Mutating a nanobody against a Bacteroidota lysozyme

The starting design was a nanobody of 119 residues: EVQLVESGGGLVQPGGSLTLSCAASGFTFSSFNMAWYRQAPGKKRELVAGITTLGSAVYMDSVKGRFTISRDNAKNSVYLQMNSLRAEDTAVYYCAAVRPSSRDRTDYWGQGTLVTVSS

Its target was a lysozyme from Bacteroidota: MKTSQKGINLILSFEGFSSKPYLDSAKIPTIGYGNTYYPGGKKVTMTDPAISKEKGAELFSSVLPTYEKIVYNKIKVGLTQNQFDALVSHTYNTGGSDGLFSLVNKKAGESEIRNWFTTKYITAGGKTLNGLIRRRKAEADMFFSK

Predicted complex (target, then binder):
Amino acid sequence: MKTSQKGINLILSFEGFSSKPYLDSAKIPTIGYGNTYYPGGKKVTMTDPAISKEKGAELFSSVLPTYEKIVYNKIKVGLTQNQFDALVSHTYNTGGSDGLFSLVNKKAGESEIRNWFTTKYITAGGKTLNGLIRRRKAEADMFFSK
Amino acid sequence: EVQLVESGGGLVQPGGSLTLSCAASGFTFSSFNMAWYRQAPGKKRELVAGITTLGSAVYMDSVKGRFTISRDNAKNSVYLQMNSLRAEDTAVYYCAAVRPSSRDRTDYWGQGTLVTVSS
Repeated sequence: MKTSQKGINLILSFEGFSSKPYLDSAKIPTIGYGNTYYPGGKKVTMTDPAISKEKGAELFSSVLPTYEKIVYNKIKVGLTQNQFDALVSHTYNTGGSDGLFSLVNKKAGESEIRNWFTTKYITAGGKTLNGLIRRRKAEADMFFSK
Repeated sequence: EVQLVESGGGLVQPGGSLTLSCAASGFTFSSFNMAWYRQAPGKKRELVAGITTLGSAVYMDSVKGRFTISRDNAKNSVYLQMNSLRAEDTAVYYCAAVRPSSRDRTDYWGQGTLVTVSS
């Protein structure tokens, strides 16, 4: 199963774009929607030329299969397209949550899954971030959308 | 659910060596850039070294040539080999997992391990 365009748009709506290379918090050269390397494994350098938003979206899409594979390997139940997209978005941002995957695999109720989305993985550096709260709500809404 | 657990800190003489380890669990380790930070008493936390998901490393200038960061994705672990240690390397060393993103993102931090360089 592949992430739909709606799922891609969800992820990119919460990612910042940079046309020029910049250093992330670990001083790693980064470009576009958060790429540290190009397809084929060439690393980003601080002297790389600027890229367009279209090229940035292309680079983002090149790493997306990694996160799709995580969801595919961890989920043991059938998913709708919207459920798959929501889990890929969550996994891209968090690196994956065995707790969330376990709830999905045991077919936990909507209130329990929504509570997980909205109360977990909402902090950075020990501080709750409003942007993460908004992101988790959007992911939960997609998971349960028809 | 997410844990980063540092180990390998201790007391060492100037010129000595230590290897720090950080074991990760509760997330897909291979999808994160990893970093070591340190904080000496009364100072701000500072980056020591970072390593990408594919193993490309960066270092602060004061540790270049003495410290080596590495990762083992099969063991969900990141390491810091510290050679030619100096008194100014004394600090609590923290393991961190970071996404290379410019916006609101979850990051993960360990509890730290103390390195003391003293004669």

All structures and effects on binding here were computed, so they are plausible estimates rather than measurements. Numbering runs sequentially along each chain, without an antibody scheme, and residues belong to the binder unless marked as the target's.

At the start, CDR1 lay against target Y67, I70, T94 and G95. CDR2 and nearby framework residues covered target S25 to I28, with L54 resting on target Y37. CDR3 reached target E15, Y92 and L132, among others. Each variant was ranked against the current lead, the best design up to that point.

1. The variant with G to Q at position 26 was predicted to bind about as well as the starting design. This CDR1 glycine had only grazed target G96 and Y121, and glutamine grazed just G96, suggesting little to gain or lose at this edge. Glycine stayed.

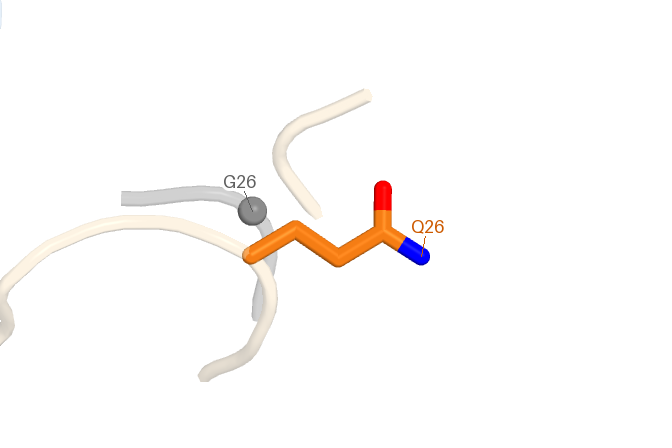
G to Q at position 26, with the old side chain gray and the new one orange; target residues, blue elsewhere, are too distant to appear. Dashes in these pictures mark polar contacts in a single prediction; the discussion ignores those that don't recur across predictions.

2. In the model, S to Q at position 31 appeared to leave the binder worse at binding. Serine in CDR1 had rested against target Y67. The glutamine variant could not be placed reliably, so its contacts offered no explanation, and it was set aside.

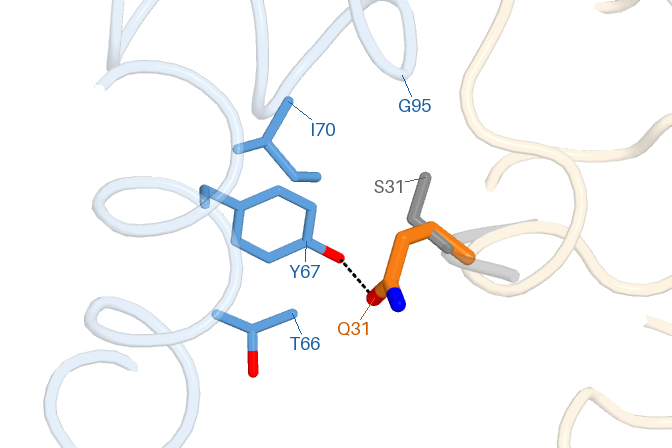
S to Q at position 31, with target T66, Y67, I70 and G95.

3. With S to V at position 31 and S to G at position 101, predicted recognition of the target improved. V31 kept the contact with target Y67. In CDR3, G101 traded serine's hydrogen bond to target E15 for a bond between its backbone and that of target G34, while P100 lost its packing against target G34 and T36. This trial alone could not divide the credit, and both mutations entered the current lead.

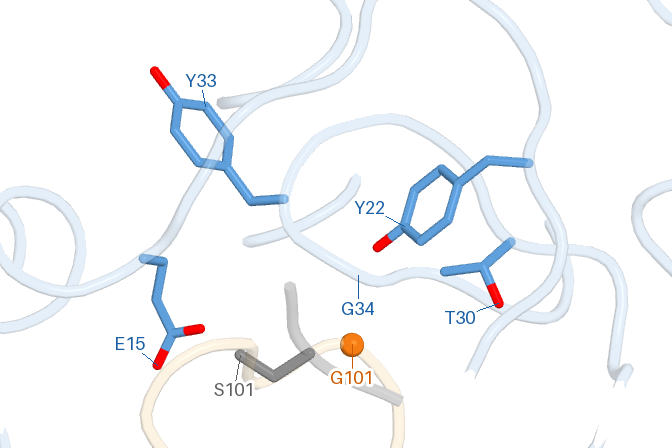
S to G at position 101, with target E15, Y22, T30, Y33 and G34.

4. In a word, the prediction for F to Y at position 27 with A to V at position 35 was neutral. Before and after, position 27 only brushed target T94 to G96, and position 35 target A26. D107 gained contacts with target A124 and G125 without evident benefit. Neither mutation was kept.

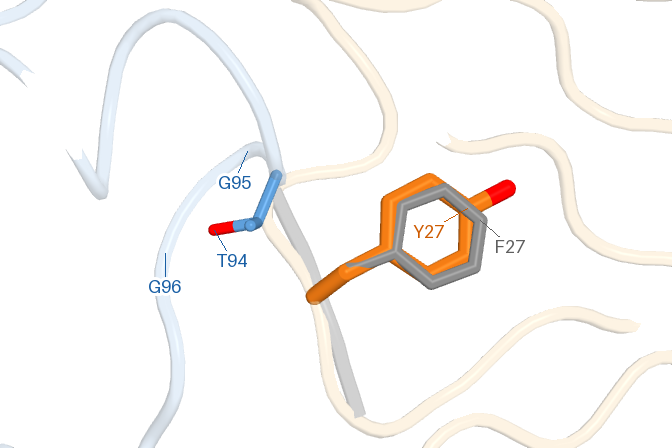
F to Y at position 27, with target T94, G95 and G96.

5. Given S to R at position 102, the variant was expected to surpass the current lead in binding. Serine had hydrogen bonded to target N93, whereas arginine bonded through its backbone to target S25. Further hydrogen bonds joined G26 to target Y121, N33 to target D24 and S56 to target K43. The benefit may therefore have come from a reseated CDR3 more than from added charge. R102 was carried forward.

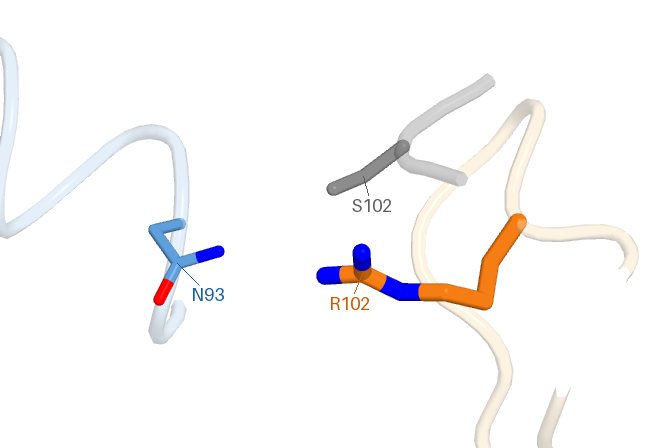
S to R at position 102, with target N93 and the old binder laid onto the new pose.

6. The variant with G to V at position 55 and Y to V at position 108 was judged far worse in predicted binding. G55 had skimmed target Y37, and Y108 had hydrogen bonded to the backbone of target T94. Neither valine held a steady contact. Losing the tyrosine's bond or the glycine's flexibility could have been responsible, and both mutations were dropped.

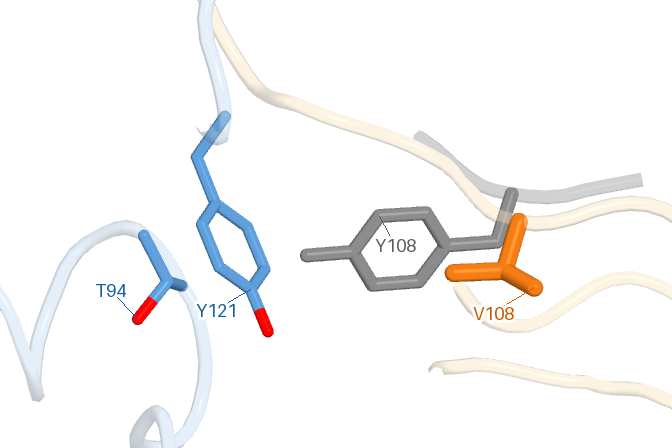
Y to V at position 108, with target T94 and Y121.

7. The variant with T to V at position 53 was predicted to bind worse. Valine packed against target Y37, which threonine had hardly reached, but neighboring T52 lost its packing and hydrogen bond there, and S56 lost its bond to target K43. The new contact apparently disturbed more useful ones in CDR2. T53 stayed.

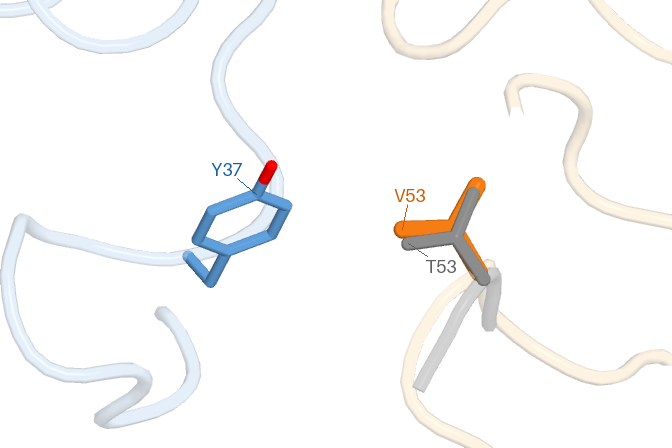
T to V at position 53, with target Y37.

8. In the model, G to Y at position 26 left binding no better or worse. Glycine's backbone hydrogen bond to target Y121 gave way to glancing contacts with target G96 and Y121. As with glutamine, the position seemed to tolerate bulk without profiting from it. The current lead stood.

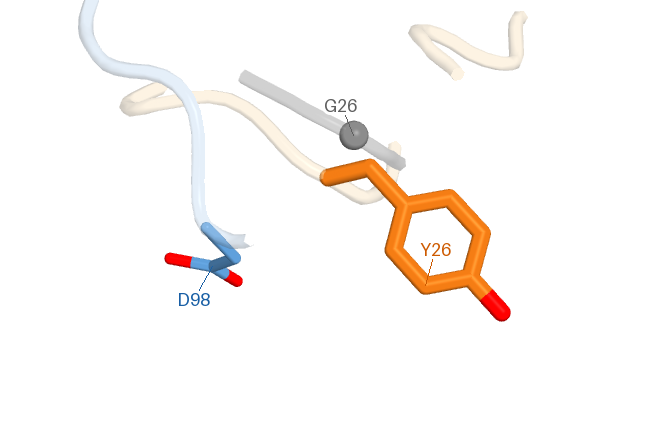
G to Y at position 26, with target D98.

9. With T to V at position 52, predicted recognition was poorer than in the current lead. Valine has nearly threonine's shape and still lay against target I28 and Y37, but it had no hydroxyl to bond with that tyrosine. Hydrogen bonds to target D24, K43 and Y121 also disappeared. Polarity seemed to matter here, and valine was rejected.

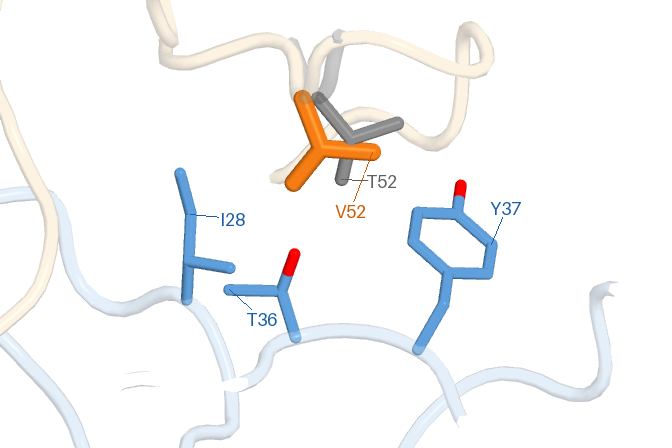
T to V at position 52, with target I28, T36 and Y37.

10. Put briefly, the prediction for R to L at position 99 was far worse. This CDR3 arginine had formed a salt bridge with target E15, hydrogen bonded to target Y92 and packed against target Y92 and N93. Leucine offered only packing, on target N93 to G95. The site probably needed a long, polar side chain, and R99 stayed.

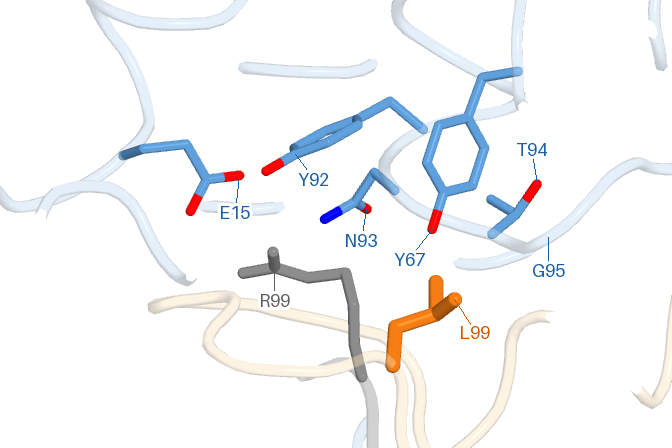
R to L at position 99, with target E15, Y67 and Y92 to G95.

11. Given G to D at position 50, the variant was expected to fall far short of the current lead in binding. This CDR2 glycine had lightly touched target A26 and I28. Aspartate found no stable partner, the binder shifted, and N33 lost its hold on target D24 and I28. A larger, charged group probably fitted poorly beside those nonpolar residues. G50 was retained.

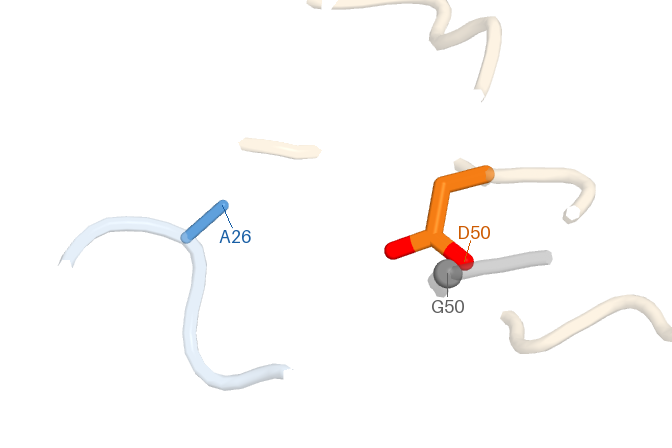
G to D at position 50, with target A26.

12. The variant with G to S at position 101 was compared with the current lead, and its computed binding was worse. Serine regained its bond to target E15, but glycine's backbone bond to target Y22 was lost, as was the bond from N33 to target D24. This reversal isolated part of trial 3 and supported keeping glycine, at least alongside R102, perhaps because it let the loop bend more freely.

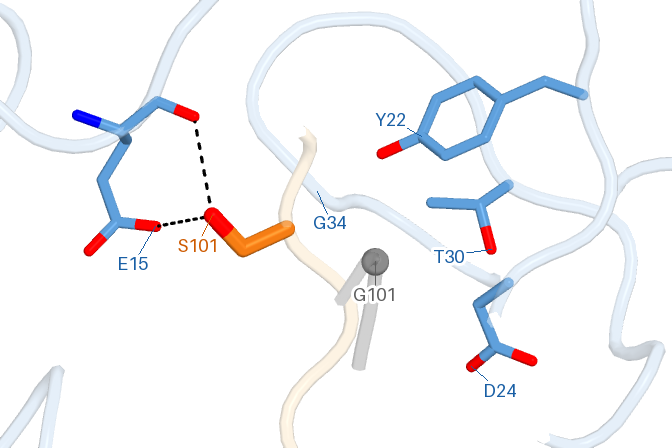
G to S at position 101, with target E15, Y22, D24, T30 and G34.

13. The variant with T to L at position 28 was predicted to bind less well. Leucine preserved this CDR1 position's packing on target I70 and its backbone bond to target G95, but lost the side-chain hydrogen bond to that glycine's backbone. Extra packing apparently could not replace the hydroxyl, so T28 stayed.

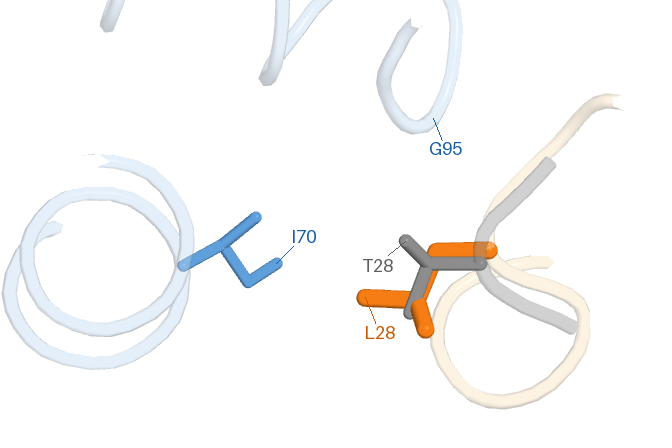
T to L at position 28, with target I70 and G95.

14. In the model, F to H at position 32 appeared to weaken binding. Phenylalanine in CDR1 had pressed against target T94 and G95, which histidine scarcely met. The smaller, more polar ring probably covered this patch less well, and a new contact between V31 and target I70 did not compensate. F32 was kept.

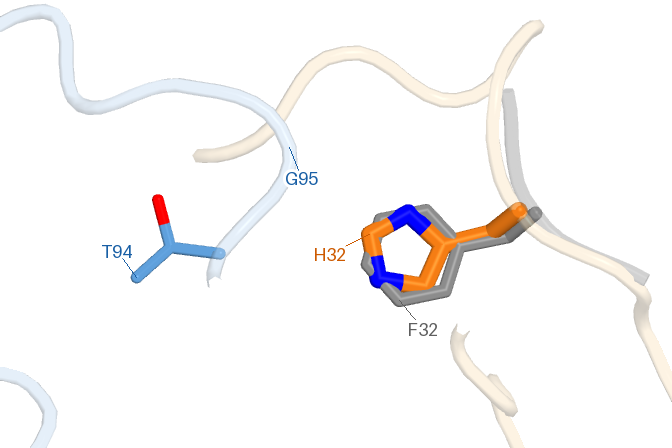
F to H at position 32, with target T94 and G95.

15. With T to S at position 52, predicted recognition improved over the current lead. Serine still touched target I28 but gave up both packing and hydrogen bonding with target Y37. Meanwhile A35 settled onto target A26, L54 onto target G41 and V58 onto target I28. A smaller residue that remained polar may have let these residues approach more closely. S52 joined the current lead.

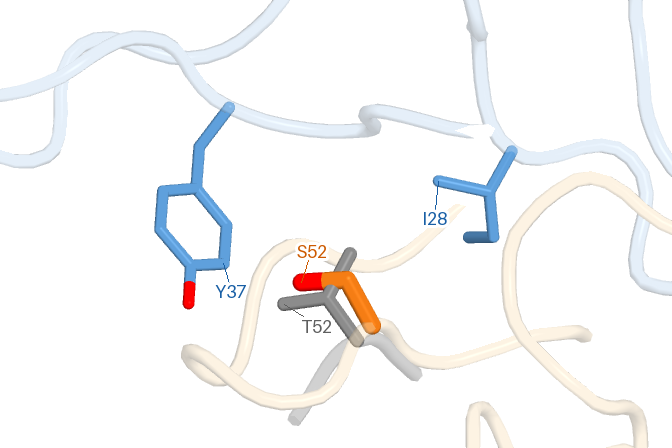
T to S at position 52, with target I28 and Y37.

16. In short, S to F at position 52 was predicted to be far worse. Where serine had touched target I28, the ring also reached target P29, T36, Y37 and K43. However, the binder moved, losing the packing of F27 on target G95, A35 on target A26 and L54 on target G41. The ring probably acted as a wedge, and serine stayed.

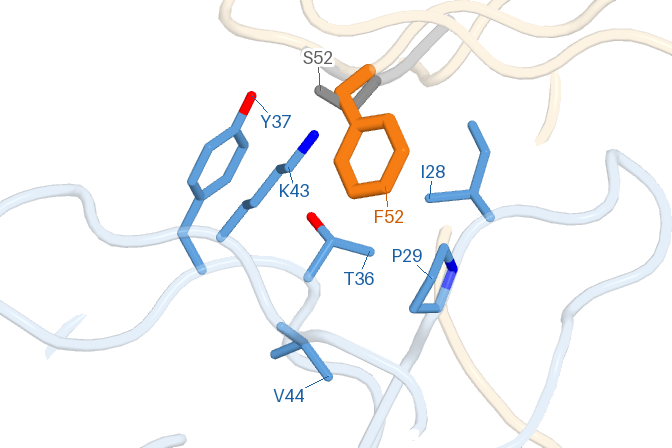
S to F at position 52, with target I28, P29, T36, Y37, K43 and V44.

17. Given L to Q at position 54, the variant was expected to roughly equal the current lead in binding. Glutamine still leaned on target Y37 and replaced packing against target G41 with a hydrogen bond to its backbone. This looked like an even exchange in CDR2, and leucine remained.

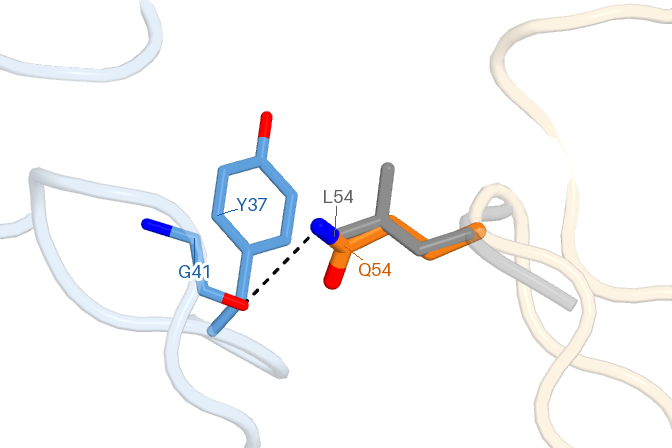
L to Q at position 54, with target Y37 and G41.

18. The variant with V to L at position 98 and P to T at position 100 was judged worse in modelled binding. In CDR3, L98 kept valine's contact with target A26 but lost target S25. T100 packed on target G34 and T36, which proline had only brushed, and bonded to the former's backbone. Elsewhere F27, A35 and V58 lost packing. Either extra bulk or a looser loop might have unsettled the fit, and neither mutation was adopted.

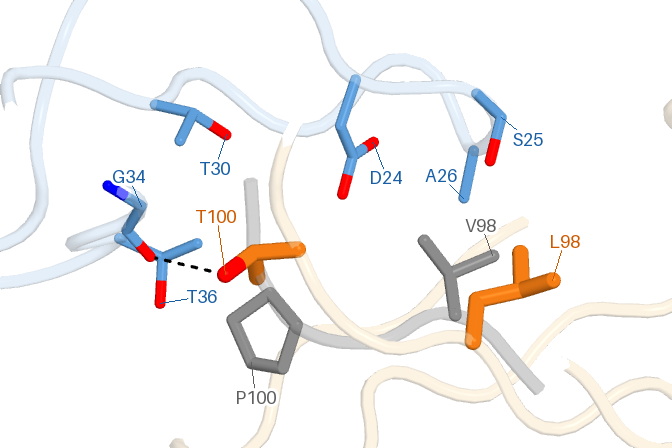
V to L at position 98 and P to T at position 100, with target D24 to A26, T30, G34 and T36.

The best design overall came from trial 15. It carried V31, S52, G101 and R102 and was predicted to bind far better than the start, with a confidently modelled interface: EVQLVESGGGLVQPGGSLTLSCAASGFTFSVFNMAWYRQAPGKKRELVAGISTLGSAVYMDSVKGRFTISRDNAKNSVYLQMNSLRAEDTAVYYCAAVRPGRRDRTDYWGQGTLVTVSS

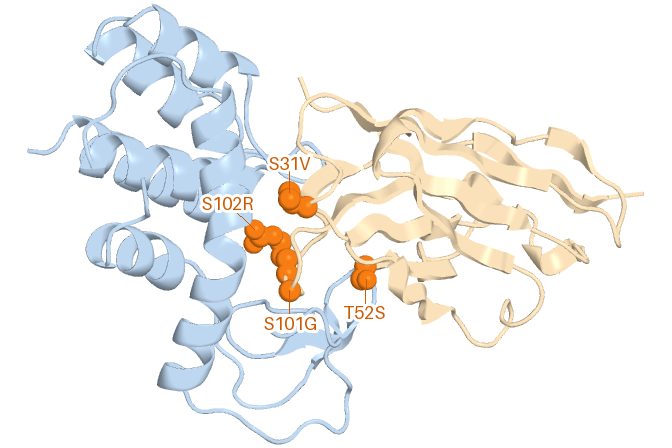
The final complex, with the target pale blue, the binder pale orange and the side chains that differ from the start as orange spheres.

Around target T94 and G95, the predictions favored a hydroxyl at binder position 28 and a nonpolar aromatic ring at 32. Y108 also bonded there, though it was never mutated alone. Near target Y92 and N93, they strongly favored arginine over leucine at 99. Along target Y22 to I28, they favored glycine at 50 and 101, a small polar serine at 52, and arginine at 102, with 101 and 102 bonding through their backbones. Valine at 31 sat against target Y67, although its own contribution was not isolated.

Positions 26 and 54 tolerated the substitutions tried. The predictions argued against aspartate at 50, bulk at 52, glutamine at 31, and purely hydrophobic replacements for threonine at 28, 52 or 53. They also warned against adding contacts at one position when the rest of the binder lost its seating in return.